Engineer: The target is an antibiotic biosynthesis monooxygenase from Pseudomonadota: MIHAHPGRQEDAFQAIQEVVHYVARTKPGFLWSNLAKSTDGKTVVNIEAISGAGKVDEFFSDPVFVEKFRKLDAVSTSEFHTYQVDDLVLPGLPAA

The starting nanobody is: EVQLVESGGGLVQAGGSLRLSCVASGIIISGRFMAWYRQPPGNERDWVATILHDNTFYADSVKGRFTVSRDNAKNTLYLQMNSLEPEDTATYYCWDNEYDIWGQGTLVTVSS

Computed backbone of the complex, before any changes:
């Protein structure tokens, strides 16, 4: 969860977008990401899926990753949470 | 003025433990992107551990032996180092991402 500074949602979105695209290009284990802006203009959410082959820890050894993340910190306050998927609910399929 | 001051370094035998402290002033450390680095004698500065909110990340060489944490009430970042090896000998630095500032470092020497 990324809390943009007042009026800075688009800047925060572009900053996290740069981080995620860099990770997607360069890091093993990246599966997919959903990036979303809140409709009230206040937050950005990055929901990122990483396989067991991914080594998220090693991102922080990469000075390019760190610099891109610093640009995000300049315009926002970030909360970082790791989740375990406990349930996946899908809509029922209509009968053919 | 933002300052970071490391302490807790010293001489320790292999297999021993040490806890490093980084006291911050001029900033509130809660939730911040902060890290520990180390510079072995005659070598480049290496990344050791990072803390961001409640998440921690470690270099493979220290994973399972080192723990980074913070005490928000004392405005202090810690590095608990267990099962120390001679290869852990280095000057250890505390770092803050937003301000790109370093402490002066604290020397850890691990003897065989």

Where do they meet?

Analyst: At a helical surface including target F60, V66, F69 and R70, with acidic D57 and loop residue F80 nearby. Numbering is sequential along each chain, not an antibody scheme. All structures and binding effects here are computed, not measured.

Engineer: Would Y58I, in the binder's CDR2, tighten or loosen the predicted grip?

Analyst: Tighten it, so this becomes the best design so far. Both residues hydrogen-bond to target D57 through their backbone, so the contacts don't explain the gain.

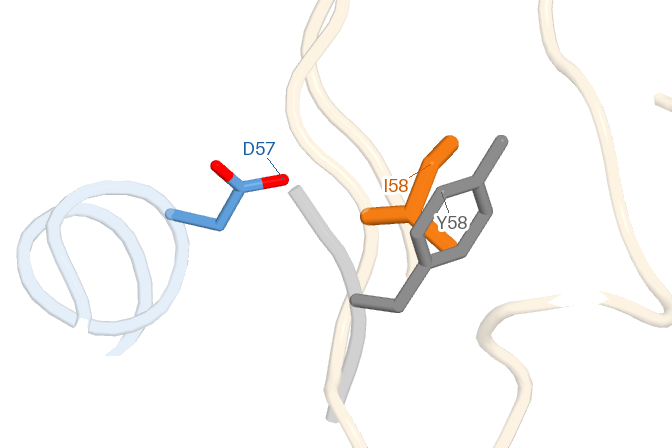
Y58I beside target D57, with the old side chain gray, the new one orange and the target blue. Throughout, dashed lines are the polar contacts of just the one model drawn; the text goes by what most predictions agree on, which may be fewer bonds.

Engineer: How does L52K, also in CDR2, affect the computed favourability of binding?

Analyst: It drops steeply, and no reliable pose emerges. Leucine rested against target F69, a greasy spot that probably suits a charge poorly.

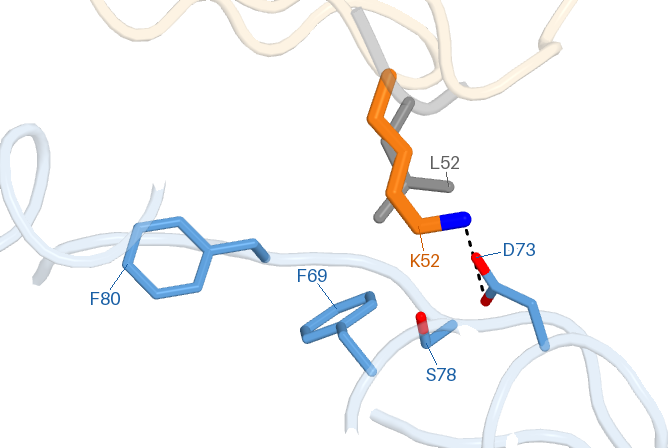
L52K with target F69, D73, S78 and F80.

Engineer: Is the CDR2 mutant N55R predicted to bind more tightly than the best design so far?

Analyst: No, far more weakly. Asparagine touched target F80 and hydrogen-bonded to its backbone. Long, charged arginine may manage neither, though its placement is uncertain.

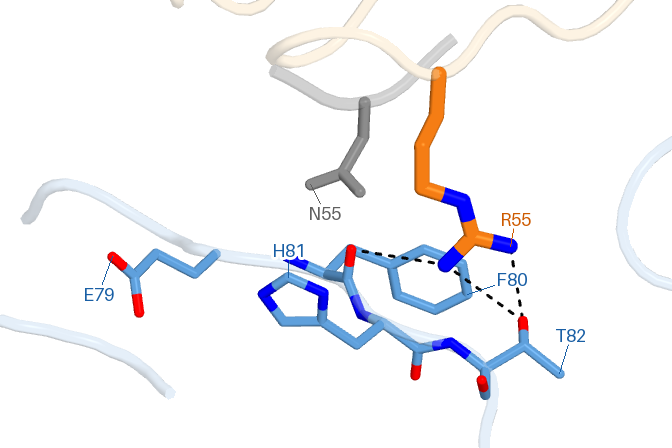
N55R with target E79, F80 and H81.

Engineer: Describe how N97F, in CDR3, compares.

Analyst: It is expected to bind much more weakly, with no dependable pose. Asparagine lay against target R70 and made a backbone hydrogen bond to it. A rigid ring may fit badly there.

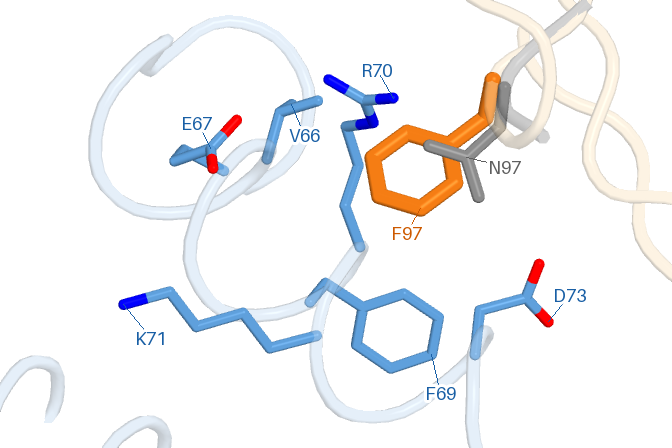
N97F overlaid on the earlier pose, near target V66, F69 and R70.

Engineer: Assess whether F57E, in CDR2, damages binding.

Analyst: It does, severely, in the prediction. The binder's ring sat against target D57, F60 and F80. Glutamate would replace aromatic packing with a negative charge beside another.

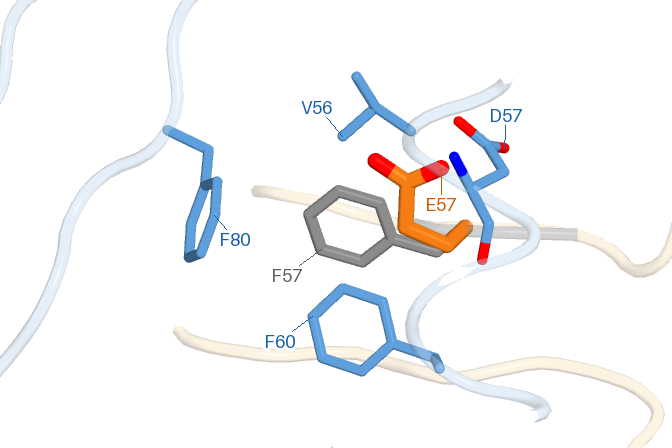
F57E overlaid on the earlier pose, near target D57, F60 and F80.

Engineer: Would F57L tighten or loosen the grip?

Analyst: Loosen it greatly, by prediction, again without a trustworthy pose. Leucine is hydrophobic too, so target F60 and F80 seem to need the ring's size or flatness.

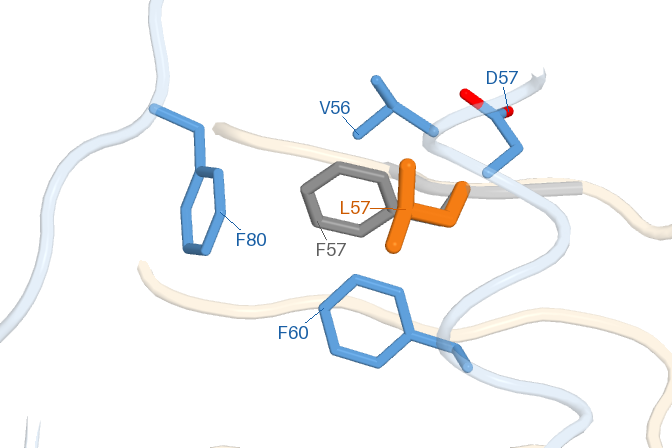
F57L overlaid on the earlier pose, near target D57, F60 and F80.

Engineer: How does W95D, in CDR3, affect favourability?

Analyst: It is predicted to stay about level, and the mutation isn't kept. Tryptophan only grazed target V66, and aspartate makes no lasting contact. Binder F33 and E98 take over from N97 in packing against target R70, perhaps compensating.

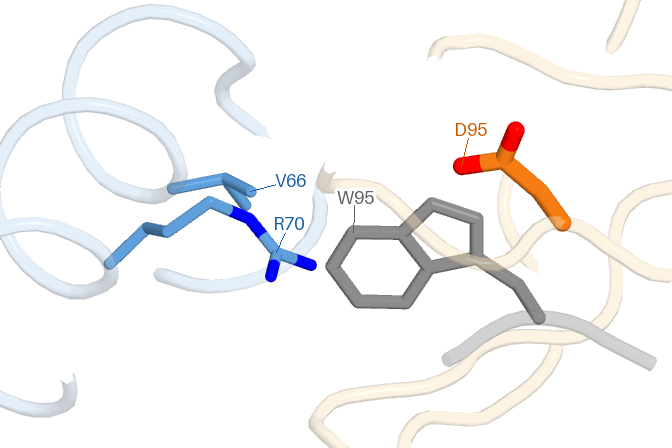
W95D with target V66 and R70.

Engineer: Does the L52Y mutant bind more tightly?

Analyst: Yes, it is predicted to, and it is carried forward. Leucine touched target F69. Tyrosine also reaches target D73, S78 and F80, hydrogen-bonding to D73 and the S78 backbone. A ring with a polar tip seems to suit this mixed surface, although binder D60 loses a salt bridge to target K55.

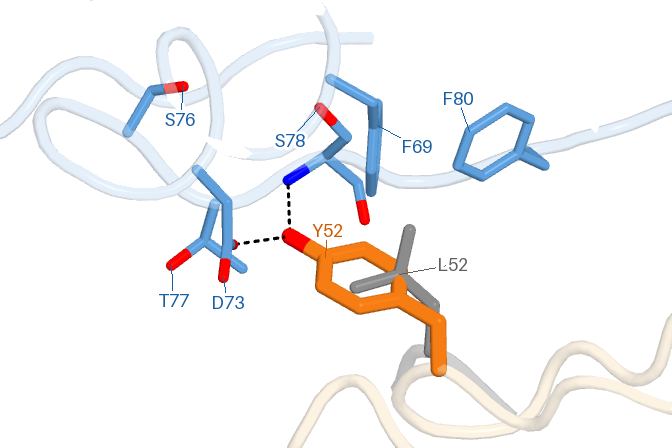
L52Y with target F69, D73, S78 and F80.

Engineer: Describe how Y52R with N55D compares with that design.

Analyst: Modelled binding is far weaker, and the pose is unresolved. The pair removes tyrosine's network and puts charges at two positions that touched target F80. Either could be responsible.

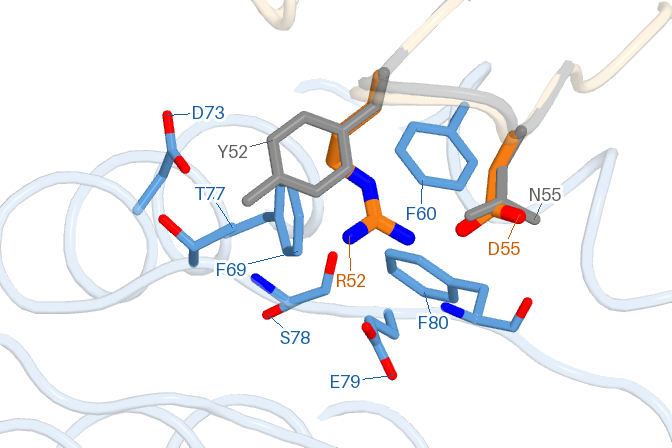
Y52R and N55D overlaid on the earlier pose, near target D73, S78 and F80.

Engineer: Assess whether A59D, in CDR2, does damage.

Analyst: It does; predicted binding suffers badly. Alanine only brushed target E58, and an aspartate there plausibly repels it, though no firm pose confirms this.

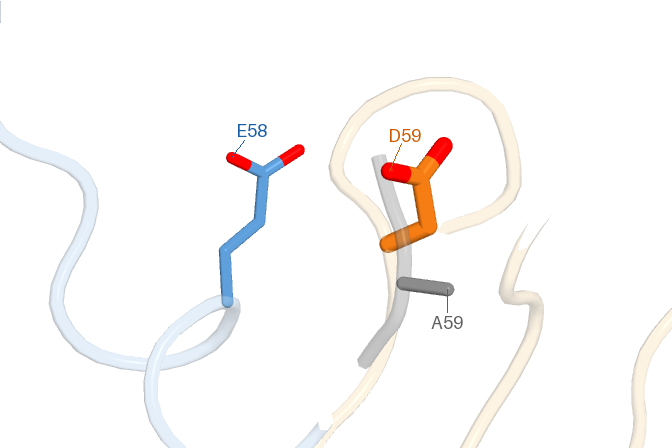
A59D with target E58.

Engineer: Would Y52F with F57Y tighten or loosen the grip?

Analyst: Loosen it sharply, with no convincing pose predicted. Binder position 52 loses the hydroxyl suited to bonding with target D73 and S78, while 57 gains one near the target's phenylalanines. Their effects can't be separated.

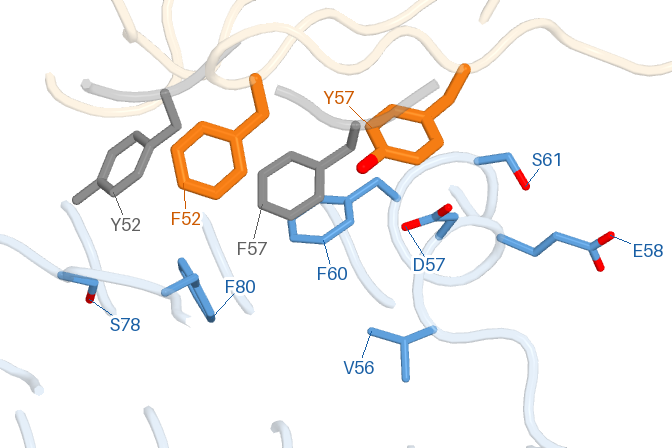
Y52F and F57Y with target D57, F60, S78 and F80.

Engineer: How does Y52F with F57L affect favourability?

Analyst: The computed favourability plunges. The same hydroxyl goes, along with the ring against target F60 and F80. F57L was very costly alone, so this says little about Y52F.

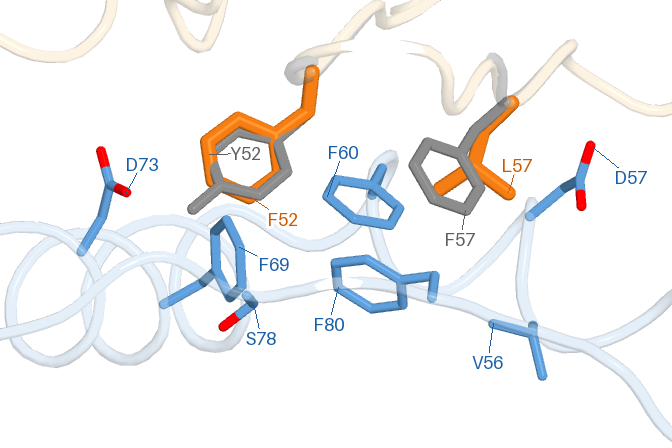
Y52F and F57L overlaid on the earlier pose, near target F60, D73 and F80.

Engineer: Does F33W, in CDR1, with N55R bind more tightly?

Analyst: No, predicted binding is much weaker, with no settled pose. Binder F33 nestled against target F60, V66 and F69, where tryptophan might be crowded, but N55R could explain the loss by itself.

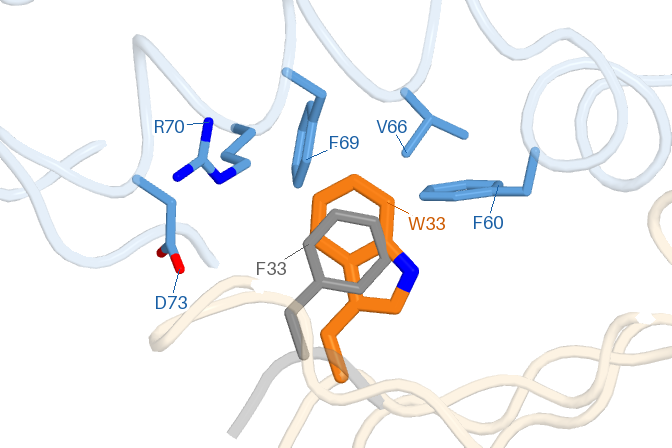
F33W with target F60, V66 and F69.

Engineer: Describe how N55F with N97M compares.

Analyst: It is predicted to bind far more tightly and becomes the best design so far. Binder F55 trades a hydrogen bond to the target F80 backbone for packing against E79, F80 and H81. Binder M97 gives up hydrogen bonds to target R70 but spans V66, F69 and R70. Broader nonpolar contact probably outweighs the lost bonds, though neither mutation can be credited alone.

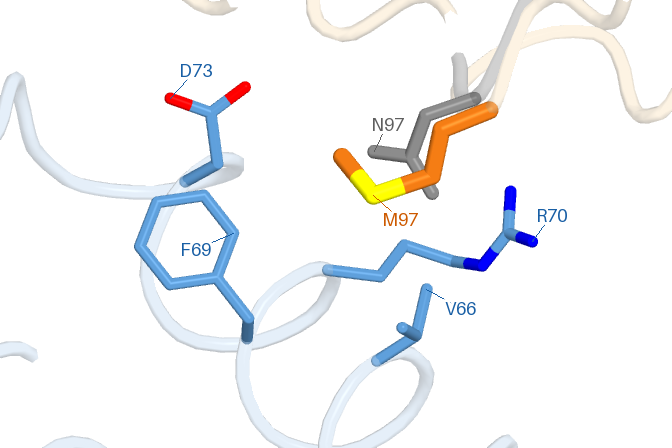
N97M with target V66, F69 and R70.

Engineer: Assess whether W95F damages binding.

Analyst: It does, heavily, in the model. Tryptophan now packs against target V66, whereas phenylalanine just skims target P63. The pose shifts, and despite new contacts elsewhere, binder Y52 loses target S78 and F80. Since W95D was tolerated earlier, this position's importance may depend on its neighbours.

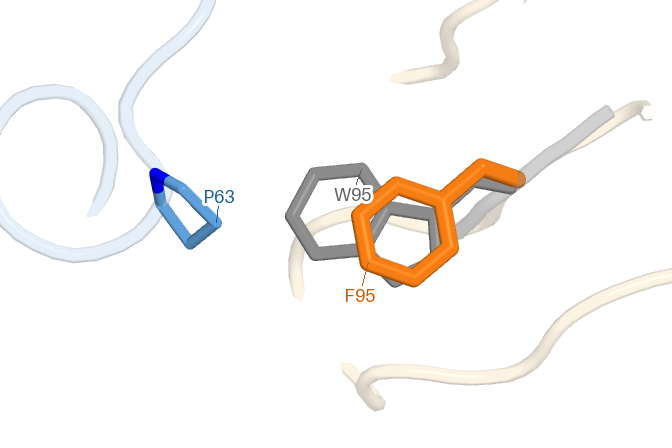
W95F near target P63, with the old binder overlaid on the new pose.

Engineer: Would Y52L tighten or loosen the grip?

Analyst: Loosen it drastically, the prediction says, leaving no credible pose. Leucine cannot supply tyrosine's hydrogen bonds to target D73 and S78, which fits the earlier gain from L52Y.

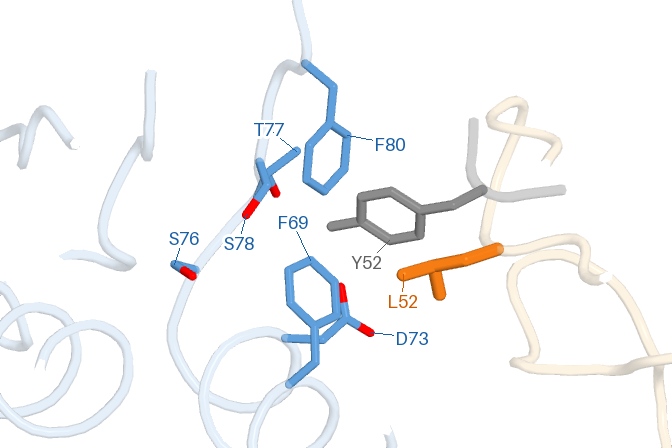
Y52L with target F69, D73, S78 and F80.

Engineer: How does F57K with I58R affect favourability?

Analyst: It is computed to fall a long way, and the pose is uncertain. Positive charges might seem to suit target D57, but binder I58 bonded to it through the backbone, and lysine sacrifices the ring against target F60 and F80. That loss is a plausible cause, though not isolated.

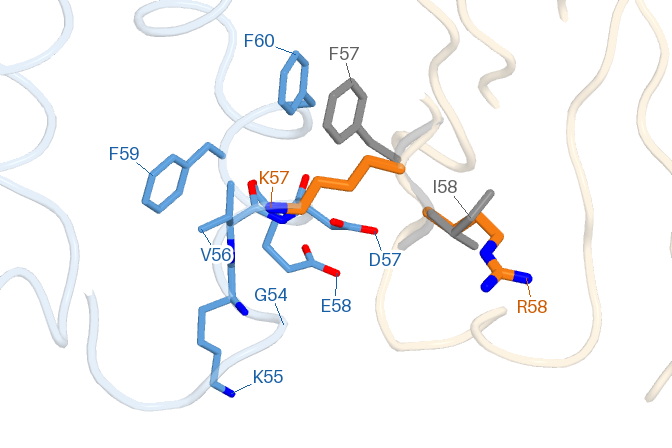
F57K and I58R overlaid on the earlier pose, near target D57, E58 and F60.

Engineer: Does I58F with M97F bind more tightly?

Analyst: No, it is expected to be far weaker. Binder position 58 keeps its backbone bond. F97 gains a backbone hydrogen bond with target R70 but loses F69, and binder W95 loses target V66. Together with N97F, this suggests a ring fits poorly at 97, though I58F may contribute.

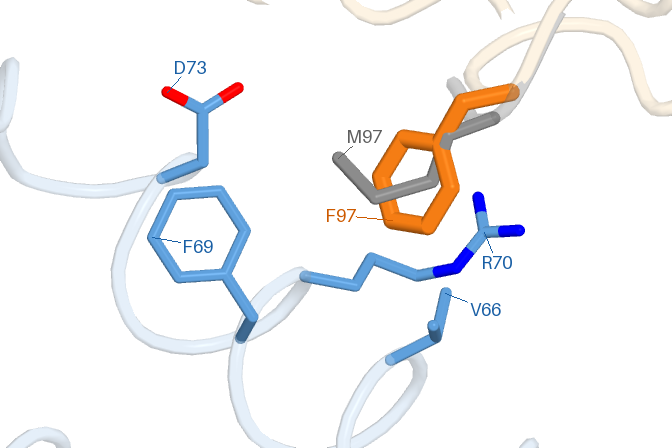
M97F with target V66, F69 and R70.

Engineer: Describe how F55I compares.

Analyst: Predicted binding is weaker. Phenylalanine covered target E79, F80 and H81, while isoleucine reaches only F80, so the ring's breadth appears to matter.

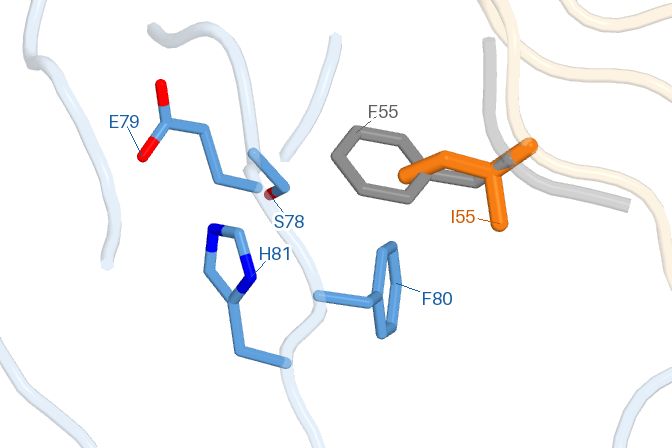
F55I with target E79, F80 and H81.

Engineer: Which design is best overall?

Analyst: The one carrying L52Y, N55F, Y58I and N97M, predicted to bind far better than the start: EVQLVESGGGLVQAGGSLRLSCVASGIIISGRFMAWYRQPPGNERDWVATIYHDFTFIADSVKGRFTVSRDNAKNTLYLQMNSLEPEDTATYYCWDMEYDIWGQGTLVTVSS

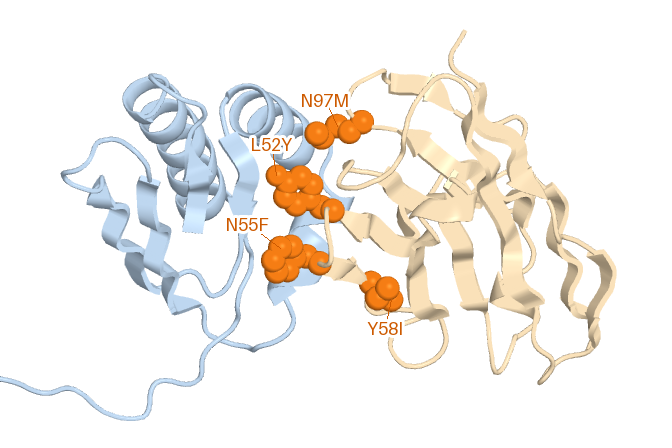
The final complex, target pale blue and binder pale orange, with changed side chains as orange spheres.

Engineer: What does this target want from a binder?

Analyst: The predictions favour broad aromatic packing, with phenylalanine at binder 57 against target F60 and F80, and at 55 against target E79 to H81. Binder 52 does best as tyrosine, which packs and also hydrogen-bonds to target D73 and S78. Flexible methionine suits 97, across target V66, F69 and R70. Binder F33, W47 and W95 complete the cover of the helical surface, while I58's backbone and K63's salt bridge hold target D57.

They disfavour charges at binder 52, 55 and 57, an acid at 59, phenylalanine at 95 or 97, and swapping the rings at 52, 55 or 57 for smaller aliphatic side chains.